Client: The target is RlpA, a probable endolytic peptidoglycan transglycosylase from Hymenobacter, perhaps just one domain: MGACVTGRSPAPYTESGIGTYYADKFEGRPTASGTTYRSRQLTAAHKTLPFGTVVRVTNPRNGRSVEVTITDRGPHVKGRIIDLSKEAARRIGIFGQGMAPVELRVVRAAPSR

The starting antibody Fv, numbered sequentially along each chain, is: VH: EVQLLQSGAELVRPGALVKLSCKASGFTINSYIIHWVKQRPEQGLEWFGWIVPIFGLAIYDPKFQGKASITADTSSNTAYLQLSSLTSEDTAVYYCAGNELGTNELVYWGQGTSVTVSS VL: DVLMTQTPLSLPVSLGDQASISCRSSQSLLTYYGKNLLEWYLQKPGQSPKLLIYKASNRFSGVPDRFSGSGSGTDFTLKISRVEAEDLGVYYCFQNFRQPDTFGGGTKLEIK

The two are predicted to dock like this:
């Protein structure tokens, strides 16, 4: 008798931690997903979320949010949970600070699972 | 000279609240992440949270949310662990430990604070 | 959560023996760039834990070269080539790849 009717994950993944952003020298370099990093696109790196996942990133200090697509892997430093594109960092008011607190929420799963 | 110095032992009754301190000297906690680690008598280490003092950002193992409150006061260079609704399961030594922002390694450890919950 | 399983739980040795301690993680700790986010700590009796090894295989400053870490992905090993009295205590592996950070259950290195 199998009662596991809903094997799907529960509500969207959430995470809080330190956010950073790509340095300018990474412009045009390949990402782990095979895409090219473009600072004006709304993209990010995450340790484990599938490529193509769309995540809402909120700066709790000012309440501003941006949605980014996961295209890359990292960061791999304790406490850091996401590296944002330069444009994403600018939209939530953390560009120029080096690092900031952020909250993540998955808002759309990766297209191909 | 570089150290994390923790507050003294606590003997408390069930249901009480205790606030433990972890004072840094020789470095500023603004450049660190401060972790809290629990060790029950004759048992292993259990990580249950950290704080980034410069941001006031605390993250907990879900098992300890509601039990613990981690804070920091950057002006006194001190991190705090508050434990509420104490039971015998909270009897343990509590360590603070620090890693420098940008690194992973817990290089500095406090000496531990013994908390005993007895009726 | 990443489950960290250490074996053995207790490892009795004679001084001068080689000791080997295993740590297995429920998820890979290997980063895209080829580093493993696994650490080893020693807690001597009555003391705070001390860092021995970081990124699976790098000895922290001041750690004797008789300590070595190896492994990748989900399987990691700490070896002590010749156990000395100061090495006795409980060894813990620790991952910081994914929140919440987790310790292994510990391995007690003890005489006989």
């Amino acid at each position: 008798m199998g009662a596991c009717v809903t094997g799907r994950s529960p509500a969207p993944y959430t995470e809080s931690g330190i956010g950073t952003y790509y340095a300018d020298k990474f412009e045009g370099r390949p990402t782990a997903s095979g895409t090219t990093y473009r600072s004006r696109q709304l993209t990010a790196a995450h340790k484990t979320l599938p490529f193509g996942t769309v995540v809402r990133v909120t700066n709790p200090r000012n309440g501003r949010s941006v949605e980014v697509t996961i295209t890359d892997r990292g960061p791999h430093v304790k406490g850091r949970i996401i590296d944002l594109s330069k444009e994403a960092a600018r939209r939530i008011g953390i560009f120029g600070q080096g690092m900031a607190p952020v909250e993540l929420r998955v808002v759309r799963a990766a297209p191909s699972r | 000279e570089v150290q994390l110095l923790q507050s003294g032992a606590e003997l408390v009754r069930p249901g009480a609240l205790v606030k433990l301190s972890c004072k840094a000297s020789g470095f500023t906690i603004n450049s660190y992440i401060i972790h809290w680690v629990k060790q029950r008598p004759e048992q292993g280490l259990e990580w249950f949270g950290w704080i980034v003092p410069i941001f006031g950002l605390a993250i907990y193992d879900p098992k300890f949310q509601g039990k613990a409150s981690i804070t920091a006061d950057t002006s006194s260079n001190t991190a705090y662990l508050q434990l509420s609704s104490l039971t015998s399961e909270d009897t343990a030594v509590y360590y603070c430990a620090g890693n420098e922002l940008g690194t992973n390694e817990l290089v500095y450890w406090g000496q531990g604070t013994s908390v005993t919950v007895s009726s | 959560d990443v489950l960290m399983t250490q074996t053995p739980l207790s490892l009795p040795v004679s001084l001068g023996d080689q000791a080997s301690i295993s740590c297995r993680s429920s998820q890979s700790l290997l980063t895209y760039y080829g580093k493993n986010l696994l650490e080893w700590y020693l807690q001597k009796p009555g003391q705070s834990p001390k860092l021995l090894i970081y990124k699976a295989s790098n000895r922290f400053s001041g750690v004797p070269d008789r300590f070595s870490g190896s492994g990748s992905g989900t399987d990691f090993t700490l070896k002590i080539s010749r156990v000395e009295a100061e090495d006795l205590g409980v060894y813990y592996c620790f991952q910081n790849f994914r929140q919440p950070d987790t310790f292994g259950g510990g391995t007690k290195l003890e005489i006989k």

How does it sit?

Consultant: Every structure and binding effect here is computed, not measured. Heavy CDR-H2 covers target Ser16, Gly17, Ile18 and Met99 to Pro101. CDR-H3 and the light chain surround the target loop from His76 to Lys78, where light Asp101 forms a salt bridge with Lys78.

Client: What does heavy F55V with light Y33F do?

Consultant: The modelled interaction gets much weaker. Heavy Phe55 touches target Ile18, Arg61, Met99, Ala100 and Pro101, while valine keeps only Met99 and makes a backbone hydrogen bond to Arg61. Light Phe33 settles against target Arg73 and His76, and the pose shifts. Valine may be too short, though neither replacement is isolated.

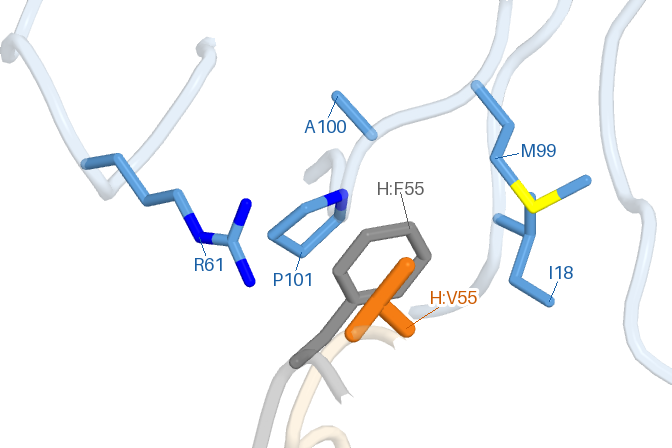
Heavy F55V, old side chain gray and new orange, with target Ile18, Arg61 and Met99 to Pro101 in blue. These views use one predicted model apiece and draw its polar contacts as dashes; the text follows the consensus of the predictions, so the two can differ.

Client: And heavy F55Q with light D101S?

Consultant: It is predicted to bind far worse, with no reliable pose. Glutamine brings a polar group to a largely hydrophobic patch, and serine gives up the charge paired with target Lys78. Either could hurt.

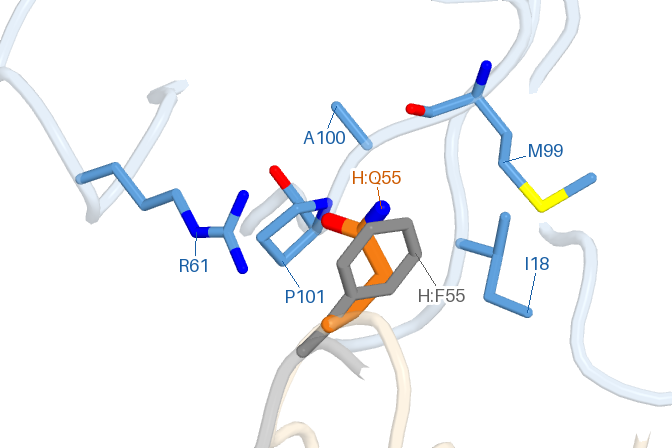
Heavy F55Q, overlaid on the earlier pose, with target Ile18, Arg61 and Met99 to Pro101.

Client: Heavy N104D with light T31A/F94Q?

Consultant: These are predicted to weaken binding. Heavy Asp104 keeps its hydrogen bonds to target Lys78 but loses the one to the His76 backbone and the packing against Val77 and Lys78, perhaps because it lacks asparagine's side-chain donor. The light contacts change little.

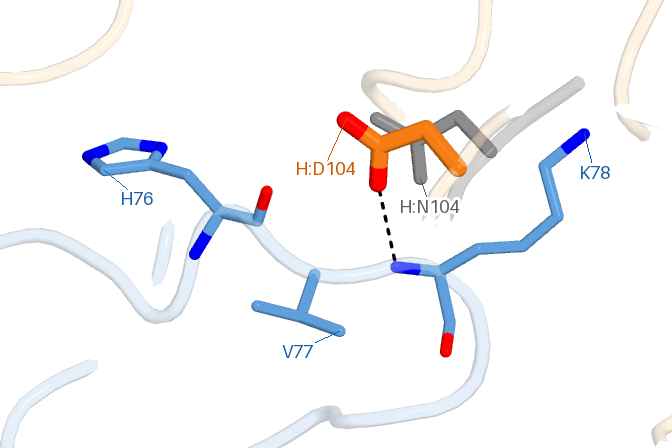
Heavy N104D with target His76, Val77 and Lys78.

Client: Heavy G102A alone?

Consultant: The modelled interaction gets weaker. Both residues only graze target Val77 and Arg80, but heavy Asn104 loses a backbone hydrogen bond to target Lys78. The loop may need glycine's flexibility.

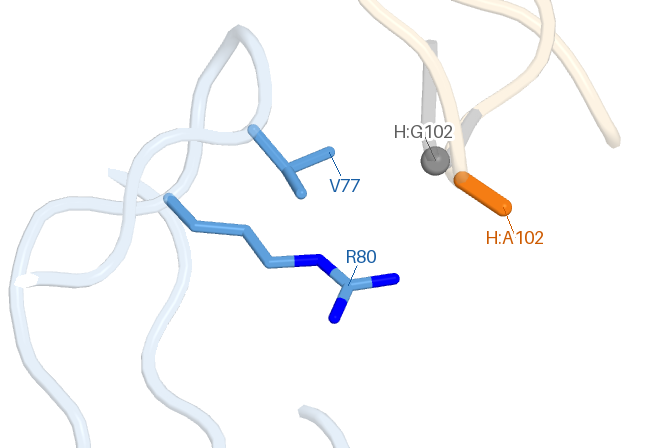
Heavy G102A with target Val77 and Arg80.

Client: Heavy I54R with light K35L/R98I?

Consultant: Predicted binding is about unchanged, so the start remains the incumbent. Heavy Arg54 loses the backbone hydrogen bond to target Arg61, and both light positions stay peripheral. Asn104 loses the same bond as last round, so that loss alone does not explain an outcome.

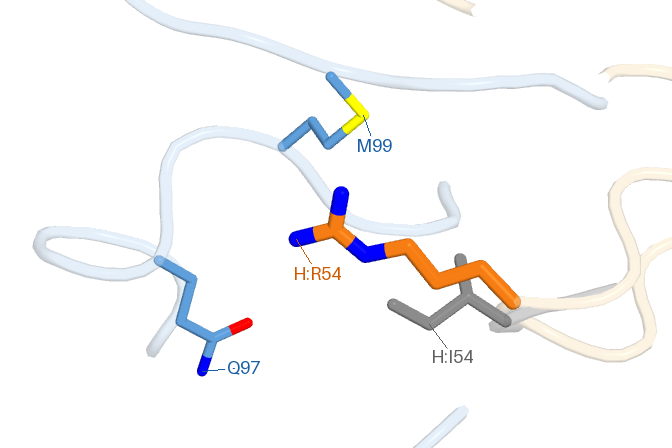
Heavy I54R with target Gln97 and Met99.

Client: Light T31D/Q99N?

Consultant: The pair is predicted to weaken binding greatly. Light Asp31 still meets target His76, light Leu37 loses that contact to light Tyr33, and light Asn99 drops some faint contacts. These shifts hardly explain so large an effect.

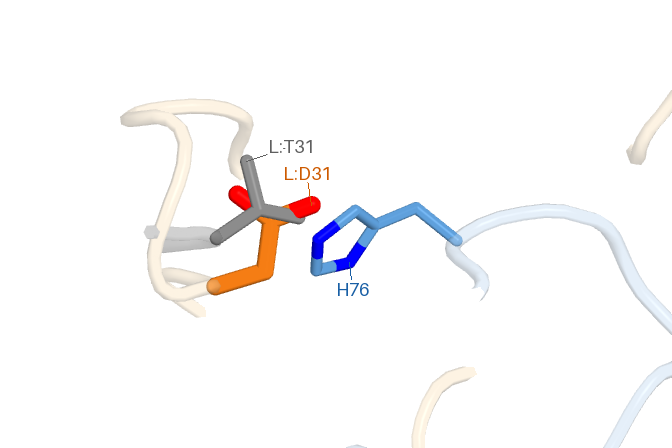
Light T31D with target His76.

Client: What about light Y32L?

Consultant: It is predicted to bind worse. Tyrosine spans target Ala32 and Arg73, whereas leucine reaches only Arg73, suggesting that the ring's reach matters.

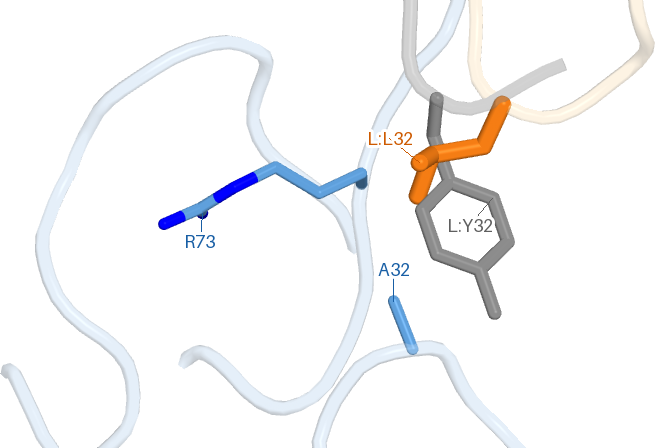
Light Y32L with target Ala32 and Arg73.

Client: Heavy I33T/W50T with light T31S?

Consultant: The modelled interaction gets far weaker, and no dependable pose emerges. All three side chains shrink. Losing heavy Trp50's broad ring over target Gly79 is a plausible cause, but an unproven one.

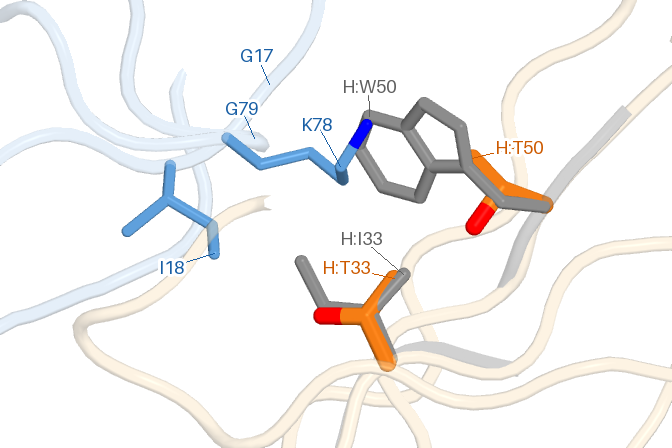
Heavy W50T/I33T, overlaid on the earlier pose, with target Gly17, Ile18, Lys78 and Gly79.

Client: Heavy V52A?

Consultant: Predicted binding holds roughly level, and the incumbent stays. Alanine only brushes target Ile18 where valine rests against it, so that contact seems dispensable.

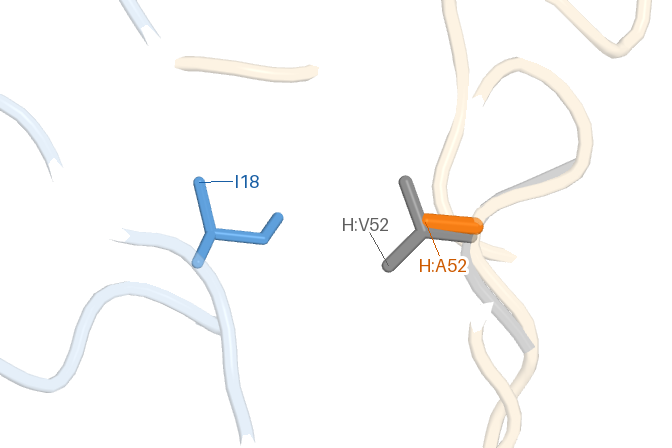
Heavy V52A with target Ile18.

Client: Heavy I54Y/N99R with light Y32T?

Consultant: This is predicted to bind much worse, leaving the pose uncertain. Heavy Arg99 would put positive charge beside target Lys78, and light Thr32 lacks the ring that spans target Ala32 and Arg73. Heavy Tyr54's share is unknown.

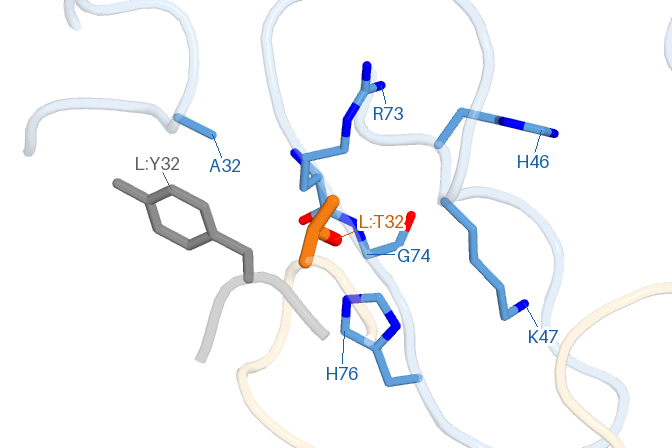
Light Y32T, overlaid on the earlier pose, with target Ala32, His46, Lys47, Arg73, Gly74 and His76.

Client: Heavy V52Y/N99H?

Consultant: Predicted binding weakens sharply, with no trustworthy pose. Both side chains grow, so they may crowd target Ile18 and Lys78 respectively.

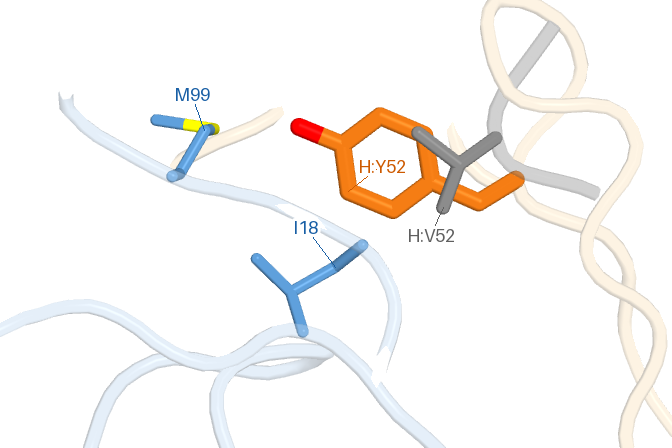
Heavy V52Y with target Ile18 and Met99.

Client: Heavy I33F with light F97Y?

Consultant: The modelled interaction gets much weaker and the placement is unresolved. Heavy Phe33 may be too bulky beside target Lys78 and Gly79, or light Tyr97's added hydroxyl may fit poorly near target Thr48.

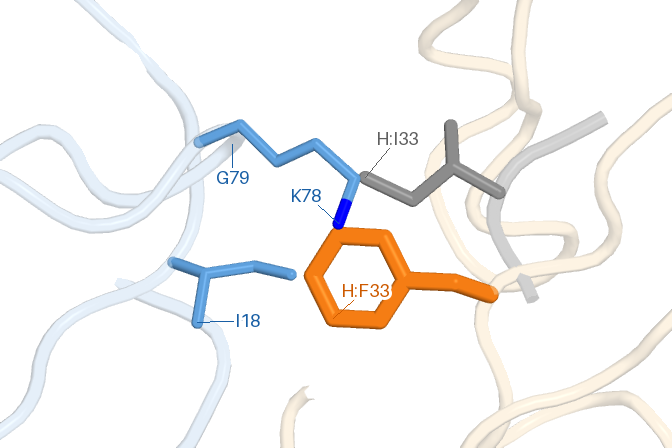
Heavy I33F with target Ile18, Lys78 and Gly79.

Client: Heavy I33L/F55L with light N96Y?

Consultant: This is predicted to bind better and becomes the incumbent. Heavy Leu33 now lies firmly against target Lys78, and light Tyr96 keeps its position's contact there. Heavy Leu55 retains the hydrophobic patch and makes a backbone hydrogen bond to target Arg61. Light Glu39 gains a salt bridge to Lys78, while heavy His35 and Asn99 loosen from it. No single replacement can take the credit.

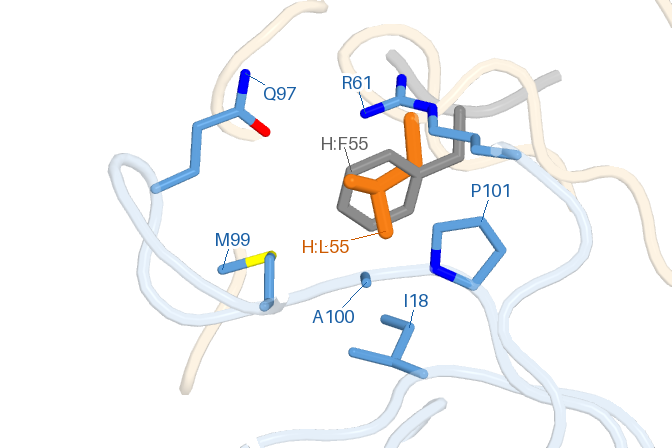
Heavy F55L with target Ile18, Arg61, Gln97 and Met99 to Pro101.

Client: On that design, heavy N99Q with light L37R?

Consultant: They are predicted to weaken binding severely, and no pose is convincing. Light Arg37 would bring positive charge near target Lys47 and His76, and heavy Gln99 may crowd target Lys78.

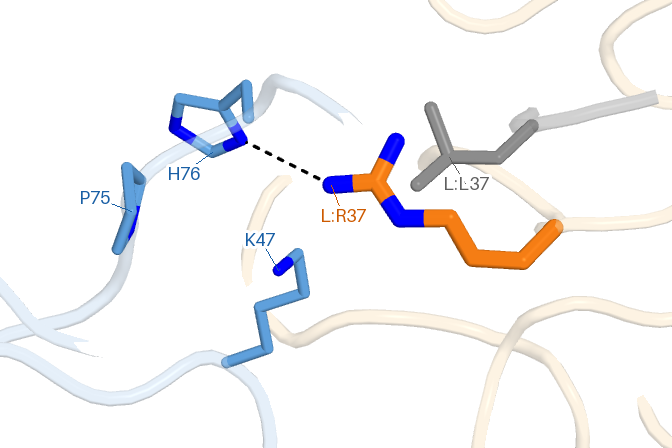
Light L37R with target Lys47, Pro75 and His76.

Client: Heavy V52A with light Y96S?

Consultant: The modelled interaction gets stronger, and both carry forward. Light Ser96 adds a hydrogen bond to target Lys78, and heavy His35 and Asn99 close in again. Heavy Trp50 picks up target Ile18 as Ala52 withdraws. V52A alone is neutral on the starting design, making serine the likelier contributor.

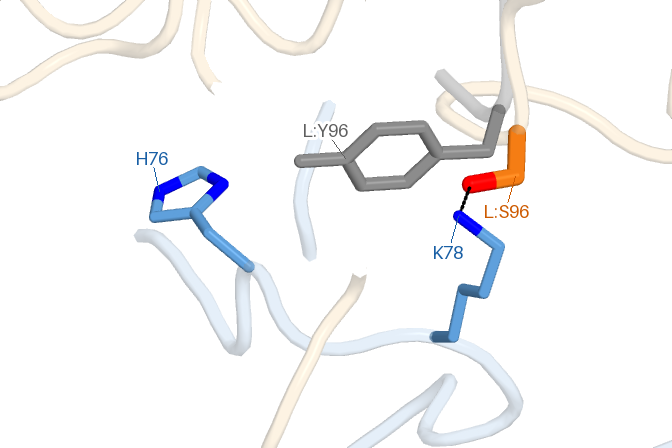
Light Y96S with target His76 and Lys78.

Client: Light F94E?

Consultant: It is predicted to strengthen binding, giving a new incumbent. Phenylalanine hardly reaches target Lys78, but glutamate forms a salt bridge with it. Light Asp101 pairs with Lys78 too, and heavy Thr103 gains a backbone hydrogen bond to it, while light Glu39 and Ser96 lose their bonds. Better-placed negative charge probably explains the gain.

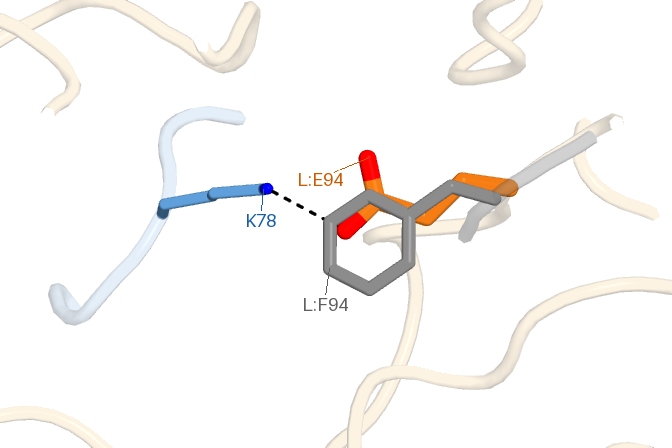
Light F94E with target Lys78.

Client: Heavy T103E with light T31F/R98D?

Consultant: That is predicted to bind worse, so the incumbent stands. Heavy Glu103 loses the backbone bond to target Lys78, and light Asp98 loses arginine's hydrogen bond to target Thr48. Light Phe31 adds contact with target Pro75, apparently too little to compensate.

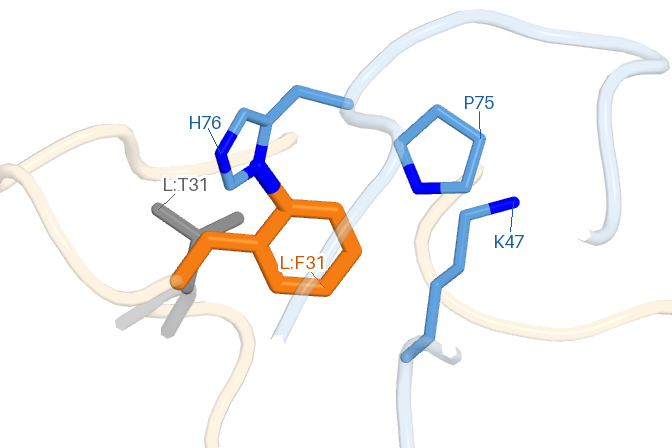
Light T31F with target Lys47, Pro75 and His76.

Client: Which design is best overall?

Consultant: The one carrying heavy I33L/V52A/F55L and light F94E/N96S. It has a confidently modelled interface and is predicted to bind far better than the start: VH: EVQLLQSGAELVRPGALVKLSCKASGFTINSYLIHWVKQRPEQGLEWFGWIAPILGLAIYDPKFQGKASITADTSSNTAYLQLSSLTSEDTAVYYCAGNELGTNELVYWGQGTSVTVSS VL: DVLMTQTPLSLPVSLGDQASISCRSSQSLLTYYGKNLLEWYLQKPGQSPKLLIYKASNRFSGVPDRFSGSGSGTDFTLKISRVEAEDLGVYYCEQSFRQPDTFGGGTKLEIK

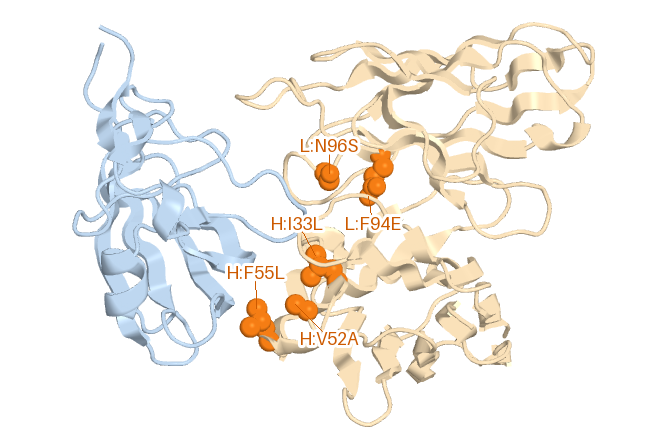
The final complex, target pale blue and binder pale orange, with side chains that differ from the start as orange spheres.

Client: So what does this target want?

Consultant: The predictions favor enclosing target Lys78, with acidic light Glu94 and Asp101 for its charge, heavy Leu33, heavy Asn99 and small light Ser96 alongside, and heavy Thr103 and Asn104 bonding to its backbone. They favor hydrophobic cover around target Ile18 and Pro101 from heavy Trp50, Leu55 and Leu57, a ring at light 32 spanning target Ala32 and Arg73, and glycine at heavy 102.

They disfavor larger residues at heavy 99, aromatics at heavy 33 or 52, short or polar side chains at heavy 55, and new positive charge near target Lys47 or Lys78, though all these warnings come from combined replacements. Acids are not favored everywhere either: the one clear gain comes from a glutamate that pairs directly with Lys78.